# Recognition of an NlpC/P60 domain by a minibinder

The surface covered by the binder lay on an NlpC/P60 domain-containing protein from Hyphomicrobiales. It comprised one face of a helix, a neighbouring loop, and a strand leading into a further helix, with acidic side chains scattered among nonpolar ones. Every structure and binding effect described here was computed, not measured.

Target sequence: MPEIVMPVSLPALTGNPKADAAALCDSLMLRRLRWRLGACGPDAFDCWSSMVLLQKHLFGRDVAMVRIAEGVPRAALAEAFATFEPAILQWRSRERGEEPRHGDGVLMSHKDAPHHCGVWLDLDRGVVAHMAEHGGFSVDDRQALRLTGYTHLRFFEWRAVADV

Starting binder, 86 residues: NDDDDSEAGKRFRKRLKEQRKEQFIALFEKYEKLDEEEGAEVLVNLILWIISNPDVDEETKKKAADPNKSDEEKAKIAEDYYKKIQ

This is the structural model for those sequences.
């Protein structure tokens, strides 16, 4: 089971959730993190492993890692999201129309199937922090995501494992 | 009291503002290269970006949101904003 390797010198948590999220996002946007399918850090991530990084640092969550071999097509990543049972157990899909909350997982798609993921943060009226294939670590509101083709968002609430 | 006043929060907001500006610039430059049919959809996205972006002045938003504006008038609004943020 691969473990994420945290980047060095991440901003320390202050206990102010929004300030801590802002500090982390600012730090990660400055770095030259590379997108690479299956990468687990410290200087390259894919969308899932970057989400694991954010959840661990900001929220102390141990999100299950999806292992994807290098060179696997992007369509296989979307399929892995749809069928990855440990992630399904850790997250509750919010109902359609339910508002997202700070720290929610986000699955994003152009049409029907999710093929990208990120973390919803209550910053600047709501944004998704994510590792983009061509833009690197990015922080985008819904409109910016729409402009890049991510018109369908699904939100997921973190489950406490003990409450299953 | 929407915004974090810490130095980290200020740096983040400045960085996010620059990222949004770059996104608009790239989208407008794409629009300029497209034919009328393909450009029409991109123009809708340019106008939606203007209307929804908190960093855009209210006068520009009001003009962009006017349902009586033609596509030619909307293209002018987007072009004027593009020139403004260069």
């Amino acid at each position: 089971m691969p473990e994420i390797v945290m980047p060095v010198s991440l901003p320390a948590l202050t206990g102010n959730p929004k300030a801590d999220a802002a500090a982390l996002c600012d730090s990660l946007m400055l770095r030259r993190l590379r997108w690479r399918l299956g990468a687990c850090g410290p200087d390259a991530f894919d969308c899932w492993s970057s989400m694991v990084l954010l959840q661990k640092h900001l929220f102390g969550r141990d999100v299950a890692m999806v292992r994807i071999a290098e060179g696997v097509p992007r369509a296989a990543l979307a399929e892995a999201f749809a069928t990855f049972e440990p992630a399904i157990l850790q997250w509750r899909s919010r109902e359609r129309g339910e508002e997202p909350r700070h720290g929610d997982g986000v699955l994003m798609s152009h049409k029907d199937a999710p093929h990208h993921c990120g973390v919803w943060l209550d910053l600047d009226r709501g944004v998704v922090a994510h590792m983009a294939e061509h833009g690197g670590f990015s922080v985008d509101d819904r409109q910016a995501l729409r402009l890049t083709g991510y018109t369908h968002l699904r939100f997921f609430e973190w489950r406490a494992v003990a409450d299953v | 009291n929407d915004d974090d006043d810490s130095e980290a929060g200020k740096r983040f907001r400045k960085r996010l503002k620059e990222q949004r500006k770059e996104q608009f610039i790239a989208l407008f430059e794409k629009y300029e290269k497209l034919d009328e049919e393909e450009g029409a959809e991109v123009l809708v996205n340019l106008i939606l970006w203007i209307i929804s972006n908190p960093d855009v002045d209210e006068e520009t938003k009001k003009k962009a949101a006017d349902p009586n504006k033609s596509d030619e008038e909307k293209a002018k609004i987007a072009e004027d904003y593009y020139k403004k943020i260069q």

The binder's first helix supplied most of the initial contacts. Each candidate made one replacement in the working design, the best design found up to that point.

## The arginines facing target Asp26

The first candidate, Arg15Tyr, replaced a binder arginine that formed a salt bridge with target Asp26 and lay against target Met29 and Leu30. Modelled in complex with the target, it seemed a far weaker binder. No reliable binding pose emerged, perhaps because tyrosine could offer packing surface but no positive charge.

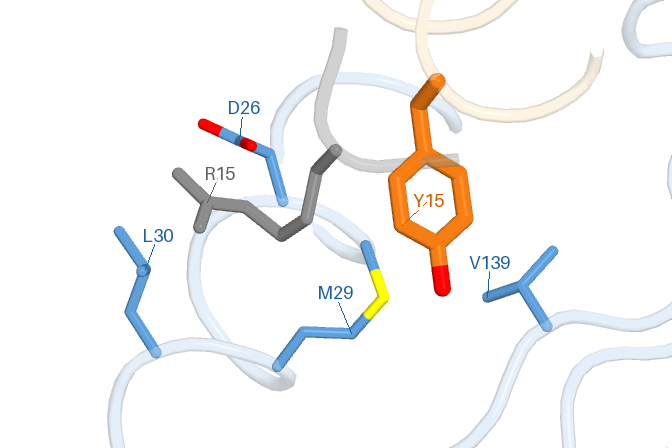
Arg15Tyr, with the old side chain in gray, the new one in orange, and target Asp26, Met29, Leu30 and Val139 in blue. Only one of the repeated predictions is pictured each time, with dashes for its possible hydrogen bonds; the text counts only contacts that most of the models share.

Arg11Trp replaced the other binder arginine paired with target Asp26, one helical turn away. With this replacement, predicted binding fell steeply against the working design. The complex could not be modelled with confidence, suggesting that one arginine could not cover for the other.

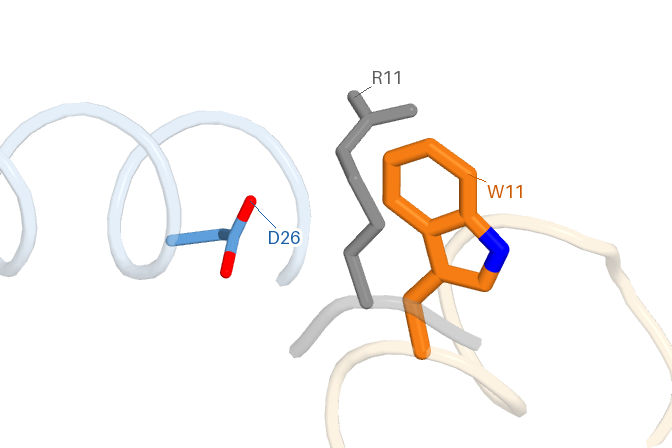
Arg11Trp beside target Asp26.

## The binder's second helix

Ser52Met lengthened a side chain that only grazed target Gln143. After the replacement, the binder was expected to bind much as before. Methionine did pack against that glutamine, but contact with a polar side chain apparently added little, and serine stayed.

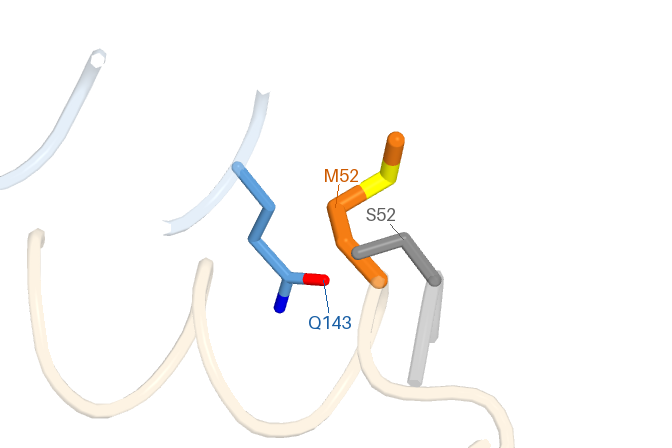
Ser52Met beside target Gln143.

Trp49Arg exchanged a tryptophan in marginal contact with target Leu147. Relative to the working design, it made the computed interaction stronger, and it was carried forward. The arginine itself merely brushed target Leu147 and Thr148, but binder Asn45 gained a hydrogen bond to the backbone of target Leu147. The benefit may have been indirect, with the helix settling better once the bulky ring was gone.

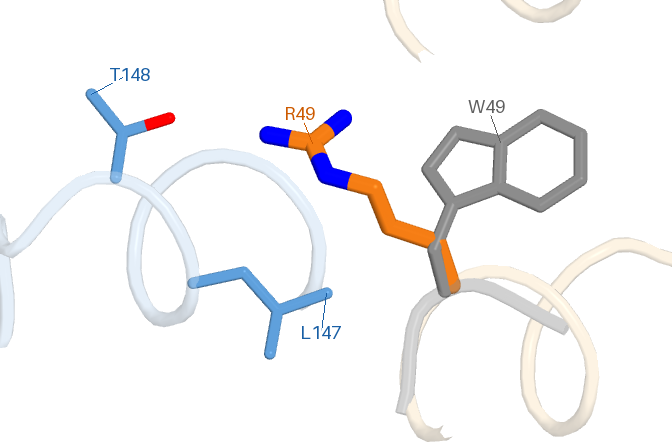
Trp49Arg near target Leu147 and Thr148, with the old binder laid onto the new pose.

## Between the target's helix and loop

Leu16Asn put a polar group in place of a first-helix leucine resting on target Asp124 and Val139. For this variant, the predicted strength of binding shrank. Asparagine touched target Met29 and hydrogen-bonded to the backbone of target Val139, while binder Gln19 lost its own bond there. Binder Arg20 lost its salt bridge to target Asp124, and binder Asn45 its new hydrogen bond. Polar contacts gained elsewhere, including a salt bridge from binder Glu22 to target Arg32, apparently did not compensate.

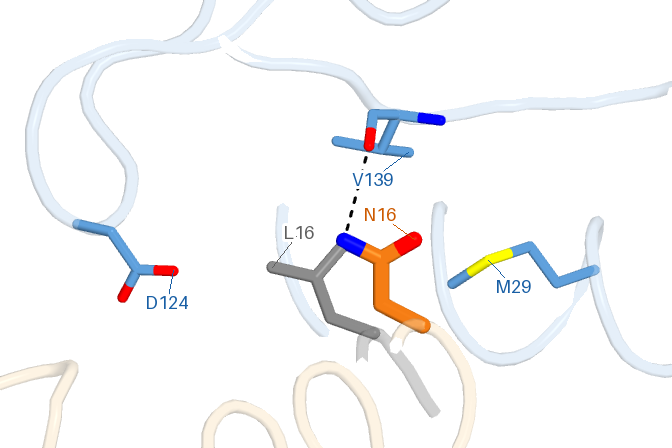
Leu16Asn among target Met29, Asp124 and Val139.

Asp3Tyr altered a residue in the binder's N-terminal loop that had no lasting contact with the target. Predicted binding improved, and the replacement joined Trp49Arg in the working design. Tyrosine packed against target Lys18, Ala19, Ala22 and Leu123 and hydrogen-bonded to both backbone and side chain of target Asp124. This new anchor probably outweighed the losses elsewhere, among them the salt bridge from binder Arg20 to that aspartate.

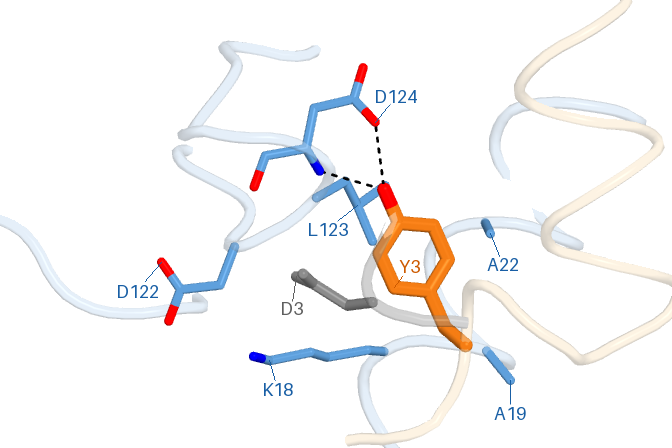
Asp3Tyr with target Lys18, Ala19, Ala22, Leu123 and Asp124, the old binder superposed on the new pose.

Arg15Leu placed an aliphatic residue where arginine had met target Asp26, Met29 and Leu30. The modelled variant appeared to be a much weaker binder. It had no dependable pose, which again suggested that nonpolar surface could not substitute for the salt bridge.

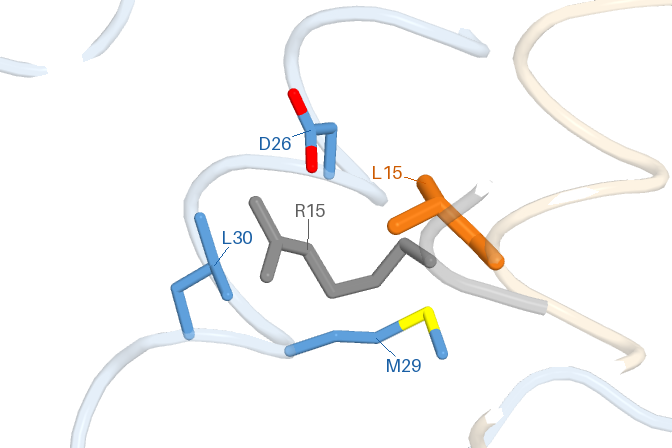
Arg15Leu facing target Asp26, Met29 and Leu30.

Tyr3Phe removed just the hydroxyl from the tyrosine that lay on the target helix and bonded to target Asp124. Computed binding dropped sharply against the working design. The ring kept its packing partners but lost both hydrogen bonds, and the binder shifted, separating its Arg11 from target Asp26. The hydroxyl seemed to help hold the interface in register.

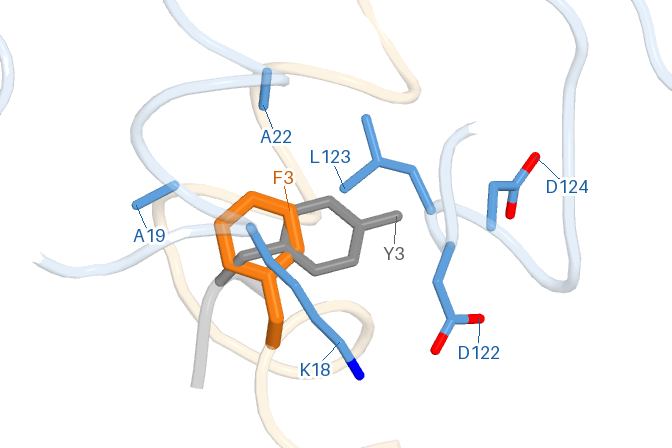
Tyr3Phe beside target Lys18, Ala19, Ala22, Leu123 and Asp124.

Tyr3Met exchanged the same tyrosine for a flexible nonpolar chain. Afterwards, the binder was predicted to bind far more loosely. Methionine touched target Lys18, Ala22, Leu123 and Asp124 without hydrogen bonding, and binder Gln19 lost its bond to target Asp140. As with phenylalanine, packing alone appeared insufficient.

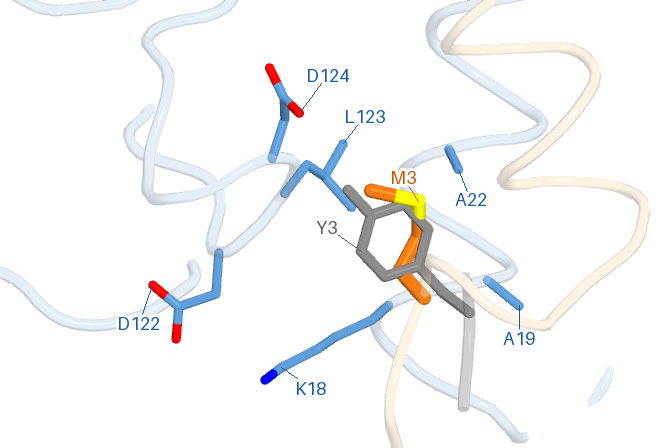
Tyr3Met beside target Lys18, Ala22, Leu123 and Asp124.

Ala8Phe enlarged a first-helix alanine that sat against target Ala23. Relative to the working design, it made the predicted interaction much weaker. No credible complex was obtained, plausibly because the two helices approached too closely to admit a ring.

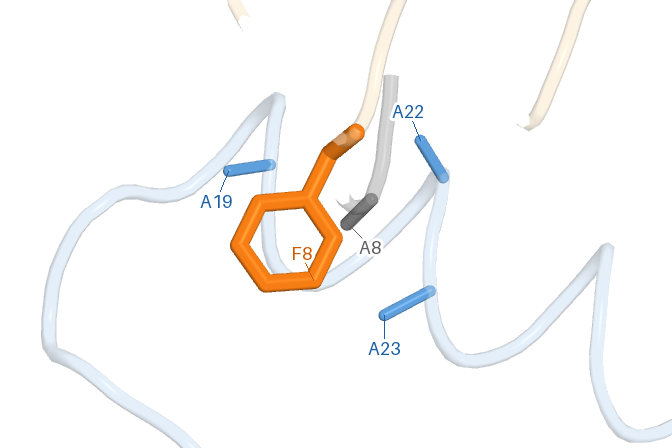
Ala8Phe opposite target Ala19, Ala22 and Ala23.

## Along the target's strand

Gln23Arg replaced a first-helix glutamine that hydrogen-bonded to target Asp140. For this variant, the expected strength of binding grew, and it became the working design. Arginine formed a salt bridge with that aspartate and a hydrogen bond to target Ser138, while binder Leu16 gained contact with target Met29. The longer, cationic side chain probably complemented this acidic spot better than a neutral amide.

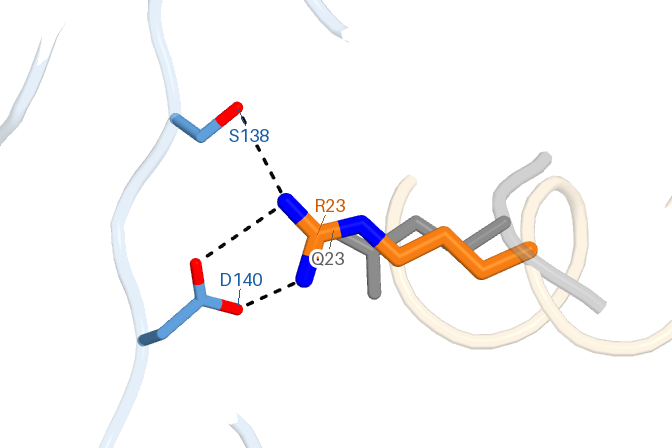
Gln23Arg beside target Ser138 and Asp140.

Gln19His changed the binder glutamine one turn earlier, which touched target Met29 and hydrogen-bonded to target Asp140 and the backbone of target Val139. Predicted binding deteriorated severely. Histidine bonded instead to the backbones of target Met29 and Phe137, and the binder moved, losing contacts made by its Ala8, Arg11 and Phe12. The ring presumably could not reproduce the amide's bonding geometry.

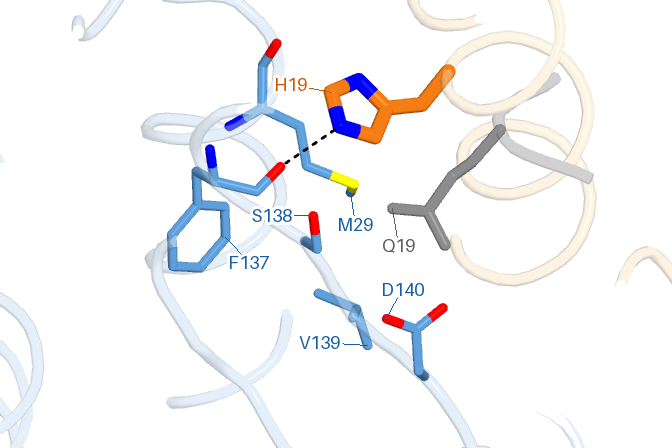
Gln19His with target Met29, Phe137, Val139 and Asp140.

## The middle of the binder's first helix

Phe12Val shortened a residue nestled among target Ala22, Cys25, Leu123 and Val139. In the modelled complex, the variant looked a far weaker binder. Valine touched target Ala22, Asp26 and Met29 but no longer reached the other three partners of the ring. It was probably too small to fill this hydrophobic patch.

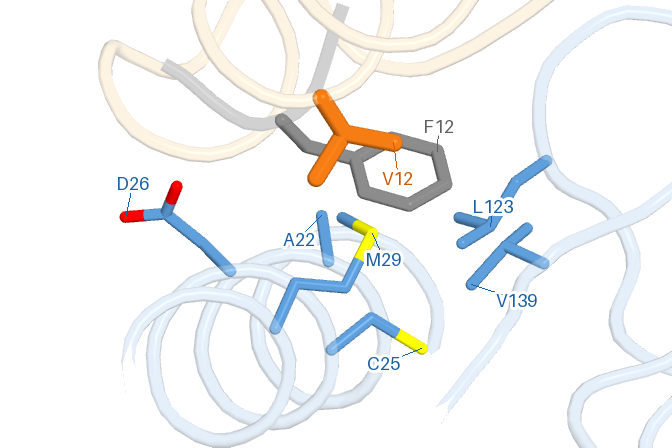
Phe12Val among target Ala22, Cys25, Asp26, Met29, Leu123 and Val139.

Phe12His offered the same patch a different aromatic ring. With histidine on the binder, predicted binding fell far below that of the working design. No pose could be assigned with confidence. A smaller, polar ring was presumably costly to bury among nonpolar side chains.

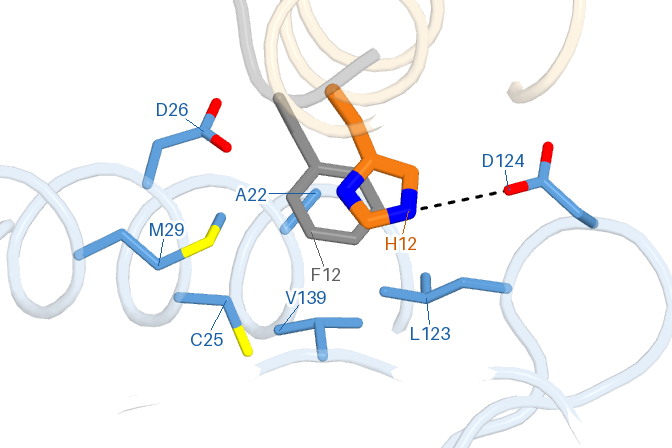
Phe12His near target Ala22, Cys25, Leu123 and Val139.

Arg11Tyr substituted a neutral ring for an arginine bridged to target Asp26. After this replacement, the binder was expected to hold much more loosely. Tyrosine found no stable contact, and the pose shifted, parting binder Ala8 from target Ala23 and binder Phe12 from target Val139. As with tryptophan, the missing charge was a likely cause.

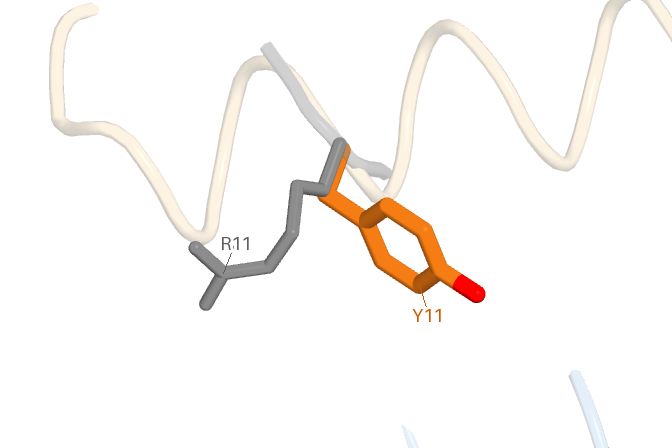
Arg11Tyr, with the old binder laid onto the new pose and no target residue near enough to be drawn.

Gln19Asn shortened by one methylene the glutamine that bonded to target Val139 and Asp140. Relative to the working design, it greatly weakened the computed interaction. Asparagine still touched target Met29, but both hydrogen bonds vanished and the binder was displaced. Together with the histidine result, this suggested that the position needed both the reach and the shape of glutamine.

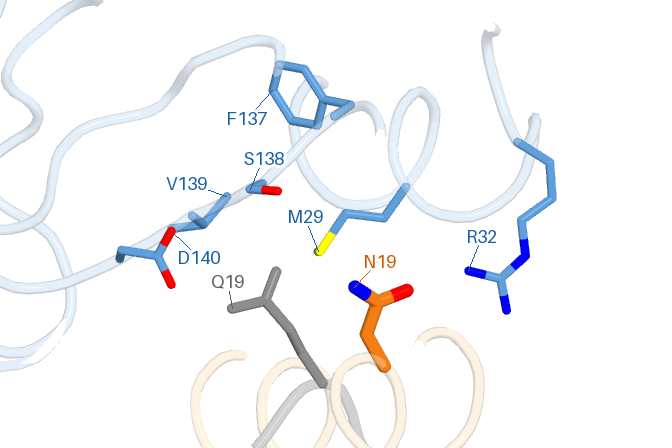
Gln19Asn with target Met29, Val139 and Asp140.

## Contacts at target Leu147 and Asp26

Asn45Tyr replaced the second-helix asparagine that lay against target Leu147 and bonded to its backbone. The predicted strength of binding diminished. Tyrosine only skimmed the leucine, and binder Leu16 lost contact with target Met29. The compact amide was probably better placed to reach the backbone.

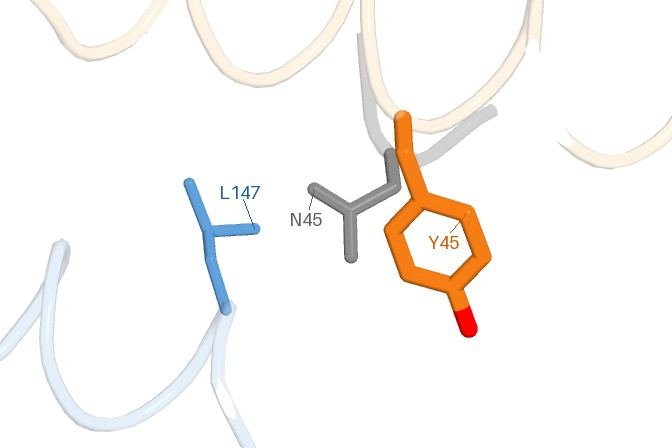
Asn45Tyr beside target Leu147.

Arg15Tyr was tried again in the updated working design, where the arginine paired with target Asp26 and rested on target Met29. Predicted binding deteriorated greatly. Once more there was no trustworthy pose, so the contacts acquired elsewhere apparently had not made this arginine dispensable.

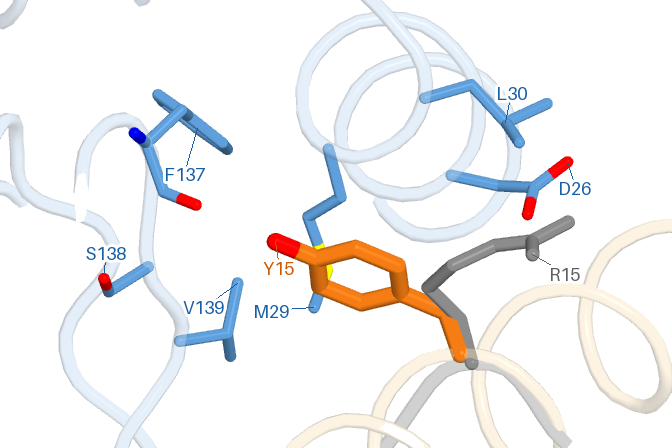
Arg15Tyr near target Asp26, Met29 and Leu30, with the variant laid onto the earlier design's pose.

## The interface as a whole

The best design was Asp3Tyr/Gln23Arg/Trp49Arg. It was predicted to bind far better than the starting binder, and its interface was modelled with confidence.

Final sequence: NDYDDSEAGKRFRKRLKEQRKERFIALFEKYEKLDEEEGAEVLVNLILRIISNPDVDEETKKKAADPNKSDEEKAKIAEDYYKKIQ

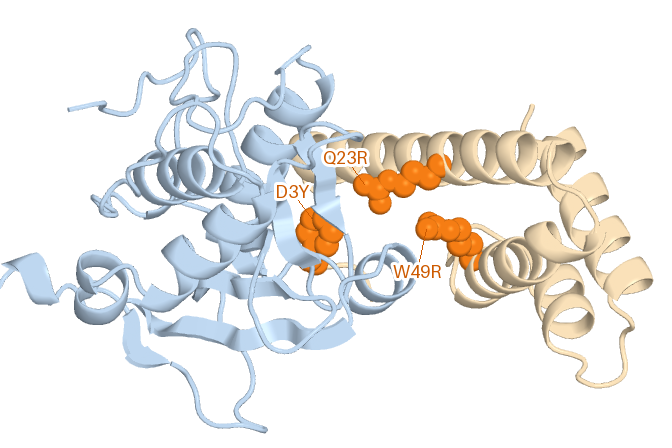
The final complex, with the target in pale blue, the binder in pale orange, and the side chains that differ from the start as orange spheres.

The predictions favored a binder with a hydrophobic centre held in place by specific polar contacts. Binder Phe12 supplied a large nonpolar ring for the patch around target Leu123 and Val139, with binder Leu16 packing alongside and a small Ala8 facing the target helix. The target's acidic groups were best met by arginines, at binder positions 11 and 15 for target Asp26 and at position 23 for target Asp140. Binder Gln19 provided an amide long enough to bond to the strand.

At binder position 3, tyrosine was preferred to nonpolar substitutes, although its hydrogen bonds were not evident in the final model, leaving the hydroxyl's role uncertain. On the second helix, the predictions favored asparagine over tyrosine at 45 and arginine over tryptophan at 49, while position 52 accepted serine or methionine. They argued against removing either charge facing target Asp26, adding bulk at position 8, shrinking the side chain at 12 or 19, and placing polar groups at 12 or 16.